# Reading a minibinder interface on a Comamonas DUF3626 protein

The target was a DUF3626 domain-containing protein from Comamonas, and the sequence used may represent one domain of it. The binder was an 88-residue miniprotein.

Target sequence: MLTNAQQQALQAVQSRGGPVRELAPAPASIHVHFHPDWTAQDQPLLALLCQQGRYQSQFESGSSNGSYSPHPQGERWQWENQWFAGAYNQAAPAERPVYGAVDLEPLGYPSHQGYGAAPRFGSAYLQLHSSATARSSFCDPDSYWQPRHVGLWQQMDWQQLQCLQLADPLDHYVEAQVHGGLLLARDVAALWLDPCYRDTPLAQTAQNSGWPLRFHPGYRLQENQLAQASQYRGAEVAEVLAHMLQLAPGGLTPADLGQAQACHRYPAPLLKKAWHCIAHLGRHCVGEPHHR

Starting binder: MKKYKFTIKIIEGASEEQKESIKEAVEIFNEYYPGIRSINSFLEFVYDYVENEAKKKGKKLPPGMIEEVEYESDEEKDEIVVEIFFKK

Structure prediction before any mutation:
Amino acid sequence: MLTNAQQQALQAVQSRGGPVRELAPAPASIHVHFHPDWTAQDQPLLALLCQQGRYQSQFESGSSNGSYSPHPQGERWQWENQWFAGAYNQAAPAERPVYGAVDLEPLGYPSHQGYGAAPRFGSAYLQLHSSATARSSFCDPDSYWQPRHVGLWQQMDWQQLQCLQLADPLDHYVEAQVHGGLLLARDVAALWLDPCYRDTPLAQTAQNSGWPLRFHPGYRLQENQLAQASQYRGAEVAEVLAHMLQLAPGGLTPADLGQAQACHRYPAPLLKKAWHCIAHLGRHCVGEPHHR
Amino acid sequence: MKKYKFTIKIIEGASEEQKESIKEAVEIFNEYYPGIRSINSFLEFVYDYVENEAKKKGKKLPPGMIEEVEYESDEEKDEIVVEIFFKK
């Protein structure tokens, strides 16, 4: 059941969006990306999620994978105050939305080919039931770009997406704001992990929590991709990647970044950009099964 | 009901502008997240705040990797003192 603030926020977006479209497609899943082994509140984030049974808003955790500051009185707080027409101004941080992205593949778009809707924000993702889509609002492209293509599911033009015109492939997603909180038992259809976590204590934690556990094709960045990484995110980021490769000569996986994060080896912004390089350059094409 | 407070001691390598941004970030984190004891959550907040403030001013973060991060907790005062050493 939505709180009064959450209902008002959806009404505000409905008023901002265009007319309801008669031929809107069936709602697609929303994916919520995260780094499962980055430490949050003294434990790996996946373990924290399983312990709490819910995904915190960025104003509860103080953490964001996006560009805006996540604290009260910061940019995201002010954006929400304006965007939802003041609906959340007096609401607790826990009432504010959780951010995700729409799975565009069922809508007919070449997206991220099984790696989730928005790999930019982490190697793992929660696949949500469509009931979460029904209580979500959307921006195309991401709110960072100050989009005009916005609304509830039935108000969006799913046949003409502006995000696909952006230069950076990691920006090719439609942002979702999930109102009404995100409860793992209620809302999560599957947890998708990188195969590098298979047979690890992290994967066992997920298995013991009772979520359907799935694995995407996996990420690995190799030394011969450092020149491309430098062009993509800059020489400083490529230097960080090269340094980590000295400790992982077979190639960098998401687990290598998790270890670097736990050790405080690099400033968070650099580590996030290192992840962008792995997410963009370190994929395997989905097609024929790969031999191990 | 105990609340934790983070304090940063900056030893060397940080500009005066960076020190100002870090001080602001610490004050905000302590005001809004006093129940969080995680060093990683604290450091992520601080670095993201500093990068965002630099971007607003059309500036870049200085190049370099943190040489090391040291911290200690004072359980009697519910305080965590973090020392950050920047590469020059």

The site on the target included a stretch of helix and loop from Q58 to E75, a loop around Q41, and the segment from Q261 to K273. The binder met it mainly through its second helix and the loops on either side.

All structures and binding effects described here were computed, not measured. Each variant carried one substitution in the binder and was compared with the parent, the best design up to that point.

## 1. Y33A

The first substitution reduced Y33, in the binder loop before helix 2, to alanine. The tyrosine had hydrogen-bonded to the backbone of target F59 and P70 and lain against F59, E60, G62 and H71.

This variant was predicted to weaken binding and was dropped. No reliable bound structure emerged, but a methyl group presumably could replace neither the ring's surface nor the hydroxyl's reach.

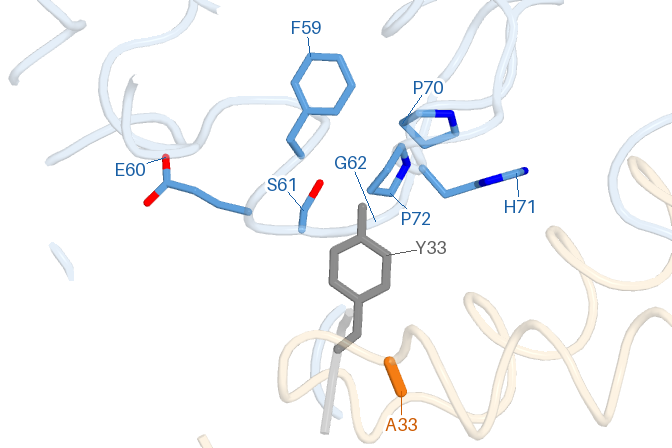
Binder Y33A near target F59, G62, P70 and H71, with the old side chain in gray, the new one in orange and target residues in blue. Only one of the repeated predictions is pictured each time, with dashes for its possible hydrogen bonds; some don't hold up in repeat predictions, and the text doesn't count them.

## 2. D48N

Binder D48, on helix 2, formed a salt bridge with target K272. Asparagine offered a similar shape without the charge.

Predicted binding was essentially unchanged, and the parent stayed. N48 only grazed target S64, S69, P269 and K272. The salt bridge apparently contributed little, as is common when water competes for both charges.

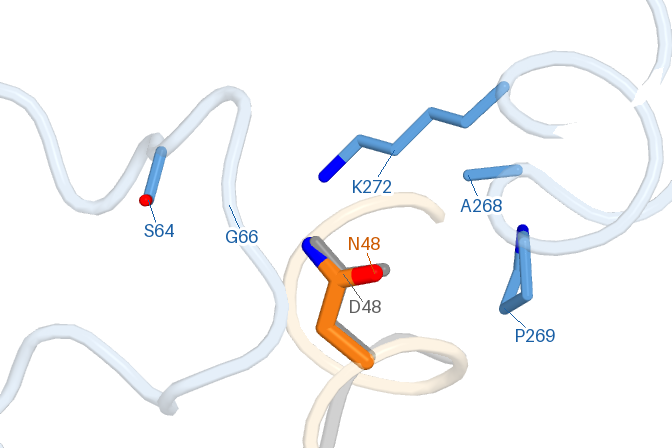
Binder D48N beside target S64, P269 and K272.

## 3. Y33L

Leucine was next put in place of binder Y33, whose contacts ran from target F59 to H71.

It too was predicted to weaken binding, so tyrosine remained. The complex could not be modelled with confidence. Hydrophobic bulk alone seemed insufficient, perhaps because leucine lacks a flat ring and a hydrogen-bonding tip.

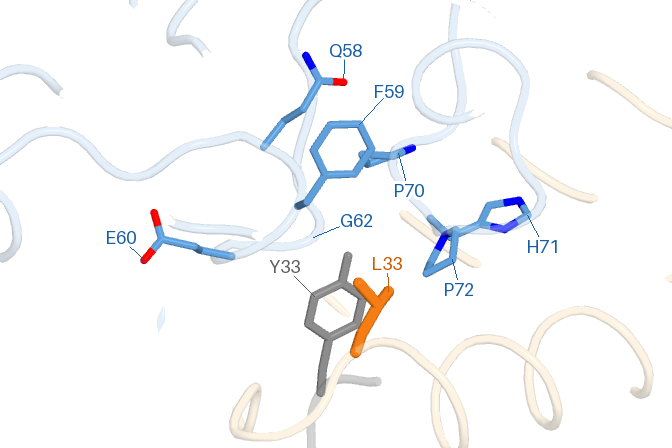
Binder Y33L among target F59, G62, P70 and H71.

## 4. I36S

In the same binder loop, I36 rested against target S61. This variant exchanged it for the small, polar serine.

The calculation predicted weaker binding, and the substitution was discarded. Without a dependable bound structure, the cause remained uncertain. Isoleucine's branched, nonpolar side chain may have both covered S61 and steadied the loop.

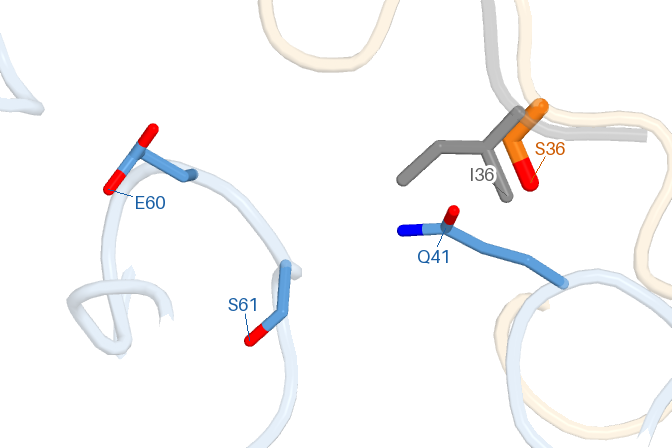
Binder I36S near target Q41, E60 and S61.

## 5. I39M

Binder I39, near the start of helix 2, packed against target H264. Methionine kept the position nonpolar but made it longer and unbranched.

The substitution was predicted to weaken binding and was not kept. Its placement on the target was too uncertain to interpret, though a compact side chain may simply have fitted the histidine better than a flexible one.

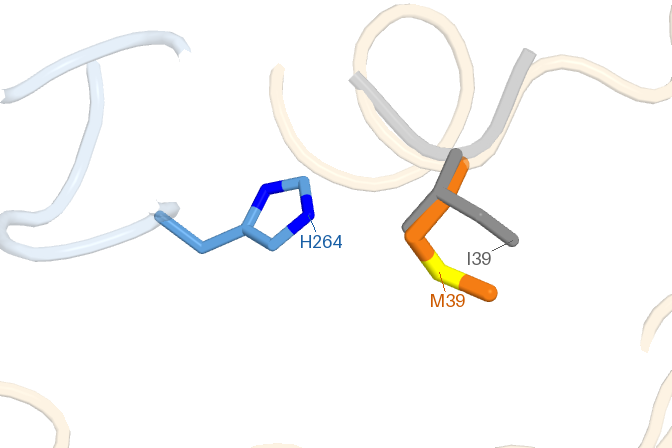
Binder I39M next to target H264.

## 6. S41Q

Binder S41, also on helix 2, hydrogen-bonded to the backbone of the target's Q41. It was lengthened to glutamine.

This change was predicted to strengthen binding, and the variant became the parent. The glutamine kept that backbone bond, added one to the backbone of target S61, and packed against target A40. Its longer reach probably let it bridge two parts of the site, outweighing the loss of a hydrogen bond between binder N52 and target S69.

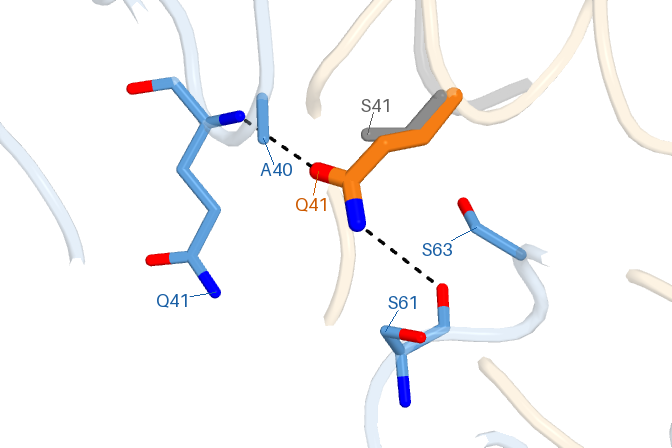
Binder S41Q with target A40, Q41, S61 and S63.

## 7. I66V

In the binder loop after helix 2, I66 lay against target P267. Valine shortened it by one carbon while preserving the branch near the backbone.

The variant was predicted to strengthen binding by a large margin and took over as parent. V66 packed on both R265 and P267 of the target, and its backbone hydrogen-bonded to that of R265. The smaller side chain likely allowed the two main chains to approach each other. Elsewhere, binder N40 gave up a hydrogen bond to target T39 and gained one to the backbone of Q261.

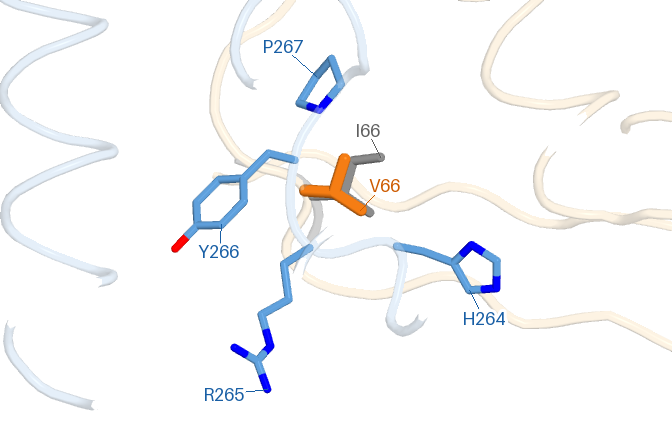
Binder I66V along target H264, R265, Y266 and P267.

## 8. P62L

Binder P62, in that same loop, made no consistent contact with the target. It was replaced with leucine.

Stronger binding was predicted, so L62 was carried forward with binder Q41 and V66. The leucine settled against target P267 and P269, whose rings offered nonpolar surface that it plausibly shielded from water. Binder E44 traded its salt bridge with target K272 for a hydrogen bond to S63, while binder Y33 and N40 lost their packing on target E60 and Q261, respectively.

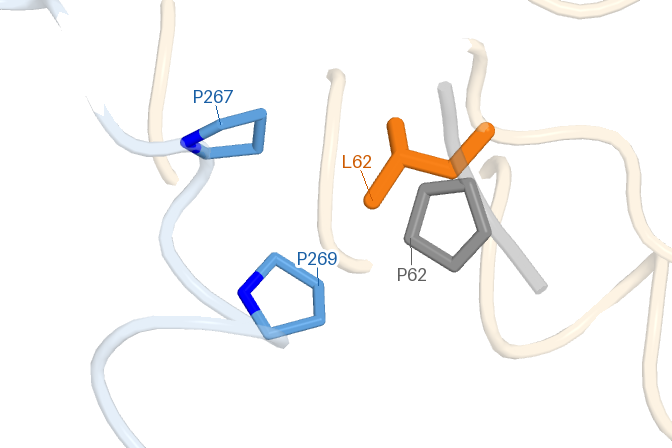
Binder P62L beside target P267 and P269.

## 9. K60V

Nearby in the loop, binder K60 formed a salt bridge with target E236. Valine removed both its charge and its length.

Binding was predicted to stay about the same, and the parent was retained. V60 had no lasting contact with the target, suggesting that this ion pair, like the one at binder D48, added little.

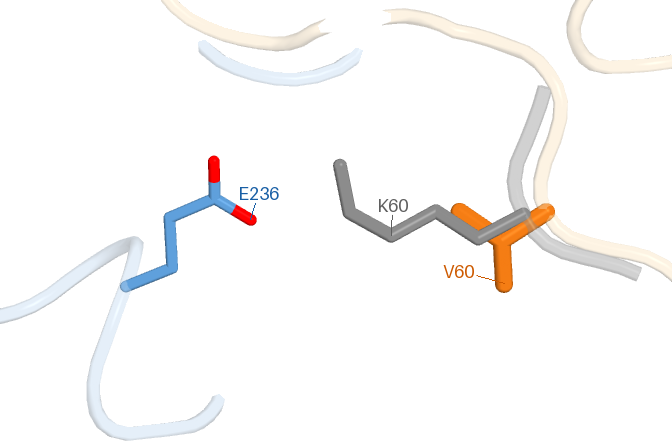
Binder K60V near target E236.

## 10. Y49M

In the parent, Y49 on binder helix 2 leaned on target S69 and H71. This variant substituted methionine.

The prediction showed no appreciable change in binding, so Y49 stayed. M49 still touched target H71, though not S69. Binder Y33 gained a hydrogen bond to the target's F59 backbone, I36 lost target S61, and E44 switched from target S63 back to K272. These shifts may have balanced out, and the aromatic ring did not appear essential.

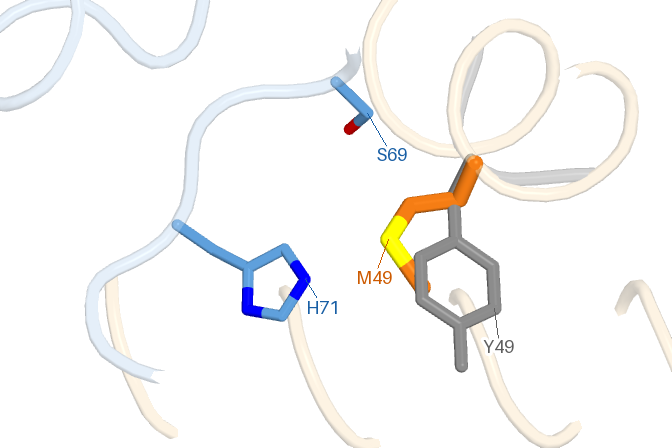
Binder Y49M with target S69 and H71.

## 11. Y33K

In the current parent, binder Y33 packed on target F59 and G62 and hydrogen-bonded to the backbone of P70. Lysine introduced a flexible chain with a positive tip.

This was predicted to weaken binding severely and was rejected. K33 touched target G62 and hydrogen-bonded to the F59 backbone, but lost the packing on F59 and the bond to P70. Binder I36 and Q41 also lost their packing on target S61 and A40, and binder N40 exchanged its bond to the target's Q261 backbone for one to H264. A hydrogen-bond donor without the ring apparently could not hold this region in place.

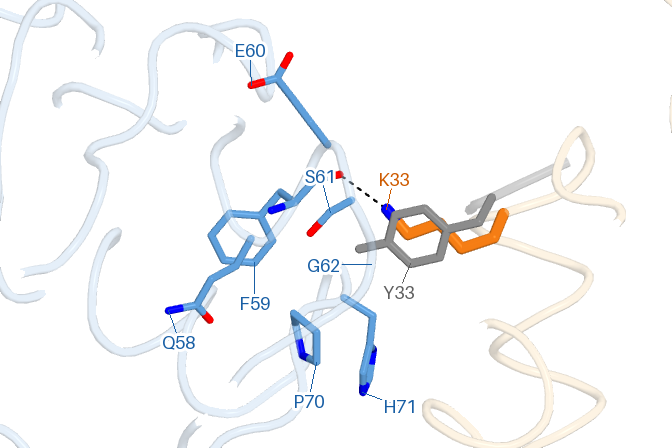
Binder Y33K among target F59, S61, G62 and P70.

## 12. L43V

Binder L43, one helical turn from I39, also packed against target H264. It was shortened to valine.

A large loss of binding was predicted, and leucine was kept. V43 no longer made steady contact with the target. Although binder N40 now touched H264, binder L62 lost target P267 and M65 lost target V240. Leucine's fit against the histidine may therefore have helped position the following binder loop as well.

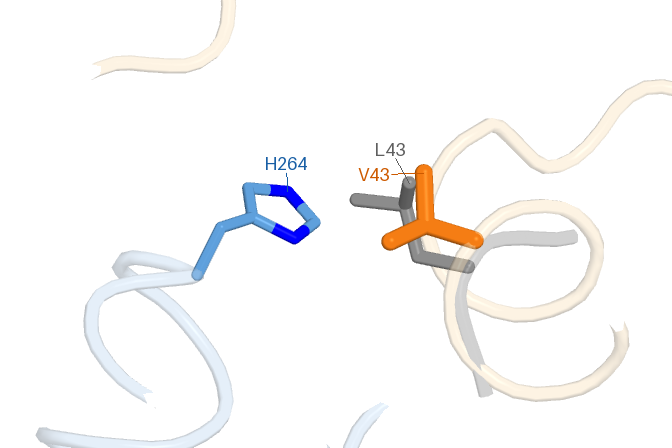
Binder L43V next to target H264.

## 13. L43Y

The same binder leucine, with its contact to target H264, was then enlarged to tyrosine.

This variant was also predicted to weaken binding sharply, leaving the parent in place. Y43 still packed on target H264, and binder Y33 and N40 gained hydrogen bonds to the target's F59 backbone and H264, respectively. The contacts did not explain the loss. Together with the valine result, it suggested that the position needed leucine's particular size and shape.

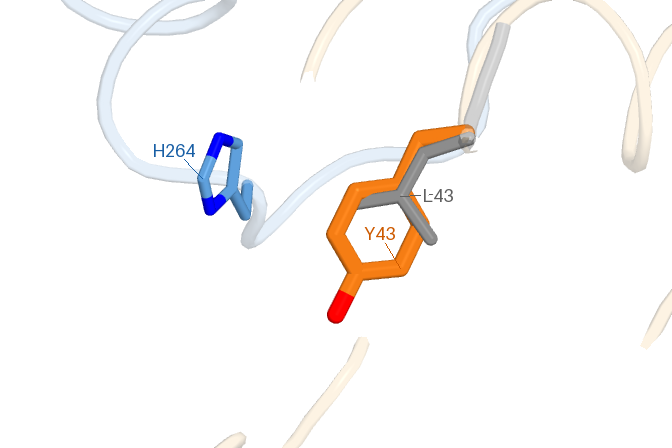
Binder L43Y next to target H264.

## 14. Y33M

Methionine, long and nonpolar, was tried in place of binder Y33, which contacted target F59, G62 and the P70 backbone.

Predicted binding weakened, and the variant was set aside. M33 lay against target G62 and H71 but made no hydrogen bond, and binder I36 lost target S61. All the replacements tried here pointed to a need for tyrosine's combination of ring and hydroxyl, although none separated those two features.

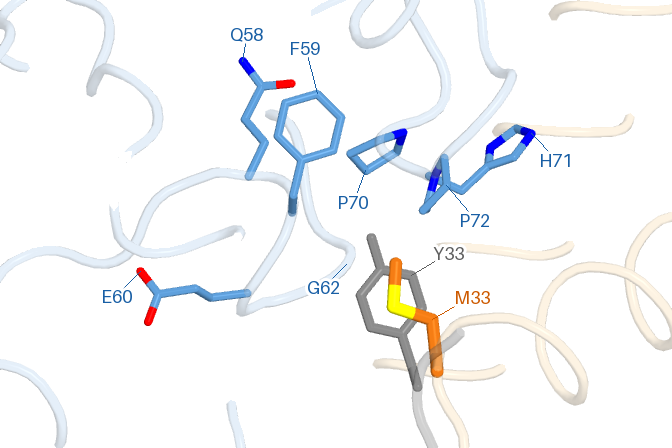
Binder Y33M among target F59, G62, P70 and H71.

## 15. I36R

Binder I36, still resting on target S61, was changed to the long, charged arginine.

The substitution was predicted to weaken binding and was not adopted. R36 left S61 and only brushed target Q41. Binder Y32 and Y33 gained packing on target H71, and Y33 bonded to the target's F59 backbone, but these gains did not compensate. As with serine, a polar side chain seemed a poor stand-in for compact, nonpolar isoleucine.

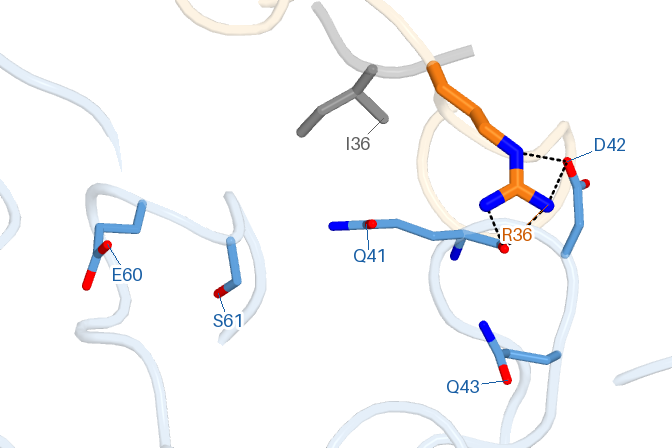
Binder I36R near target Q41, D42, E60 and S61.

## The final design

The best design was variant 8, carrying S41Q, I66V and P62L. It was predicted to bind far more strongly than the starting binder, and its interface was modelled with confidence.

Final binder: MKKYKFTIKIIEGASEEQKESIKEAVEIFNEYYPGIRSINQFLEFVYDYVENEAKKKGKKLLPGMVEEVEYESDEEKDEIVVEIFFKK

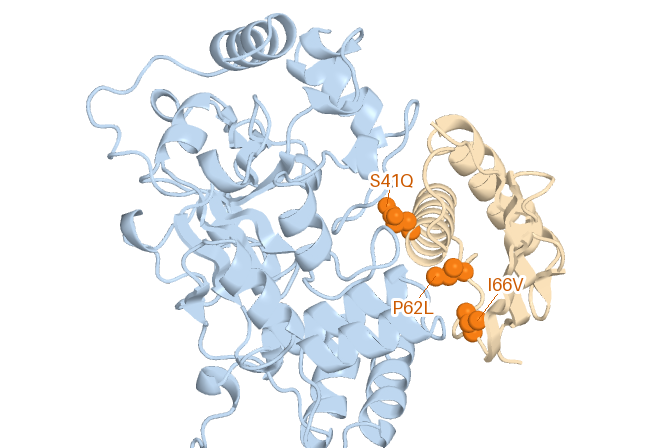
The final complex, with the target in pale blue, the binder in pale orange and the side chains that differ from the start as orange spheres.

## What the target wants from a binder

Around target F59 to P70, the predictions favored tyrosine at binder position 33 and isoleucine at 36. Glutamine at binder position 41 was preferred to serine, reaching the backbones of target Q41 and S61.

Around target H264 to P269, they favored closely fitted aliphatic side chains. These were binder I39 and L43 against H264, L62 over the two prolines, and V66, apparently small enough to permit backbone pairing with R265.

The salt bridges from binder D48 and K60, and the ring of Y49, could each be removed with little predicted effect. The substitutions to avoid were alanine, leucine, lysine or methionine at binder position 33, polar or charged residues at 36, methionine at 39, and either shrinking or enlarging the leucine at 43.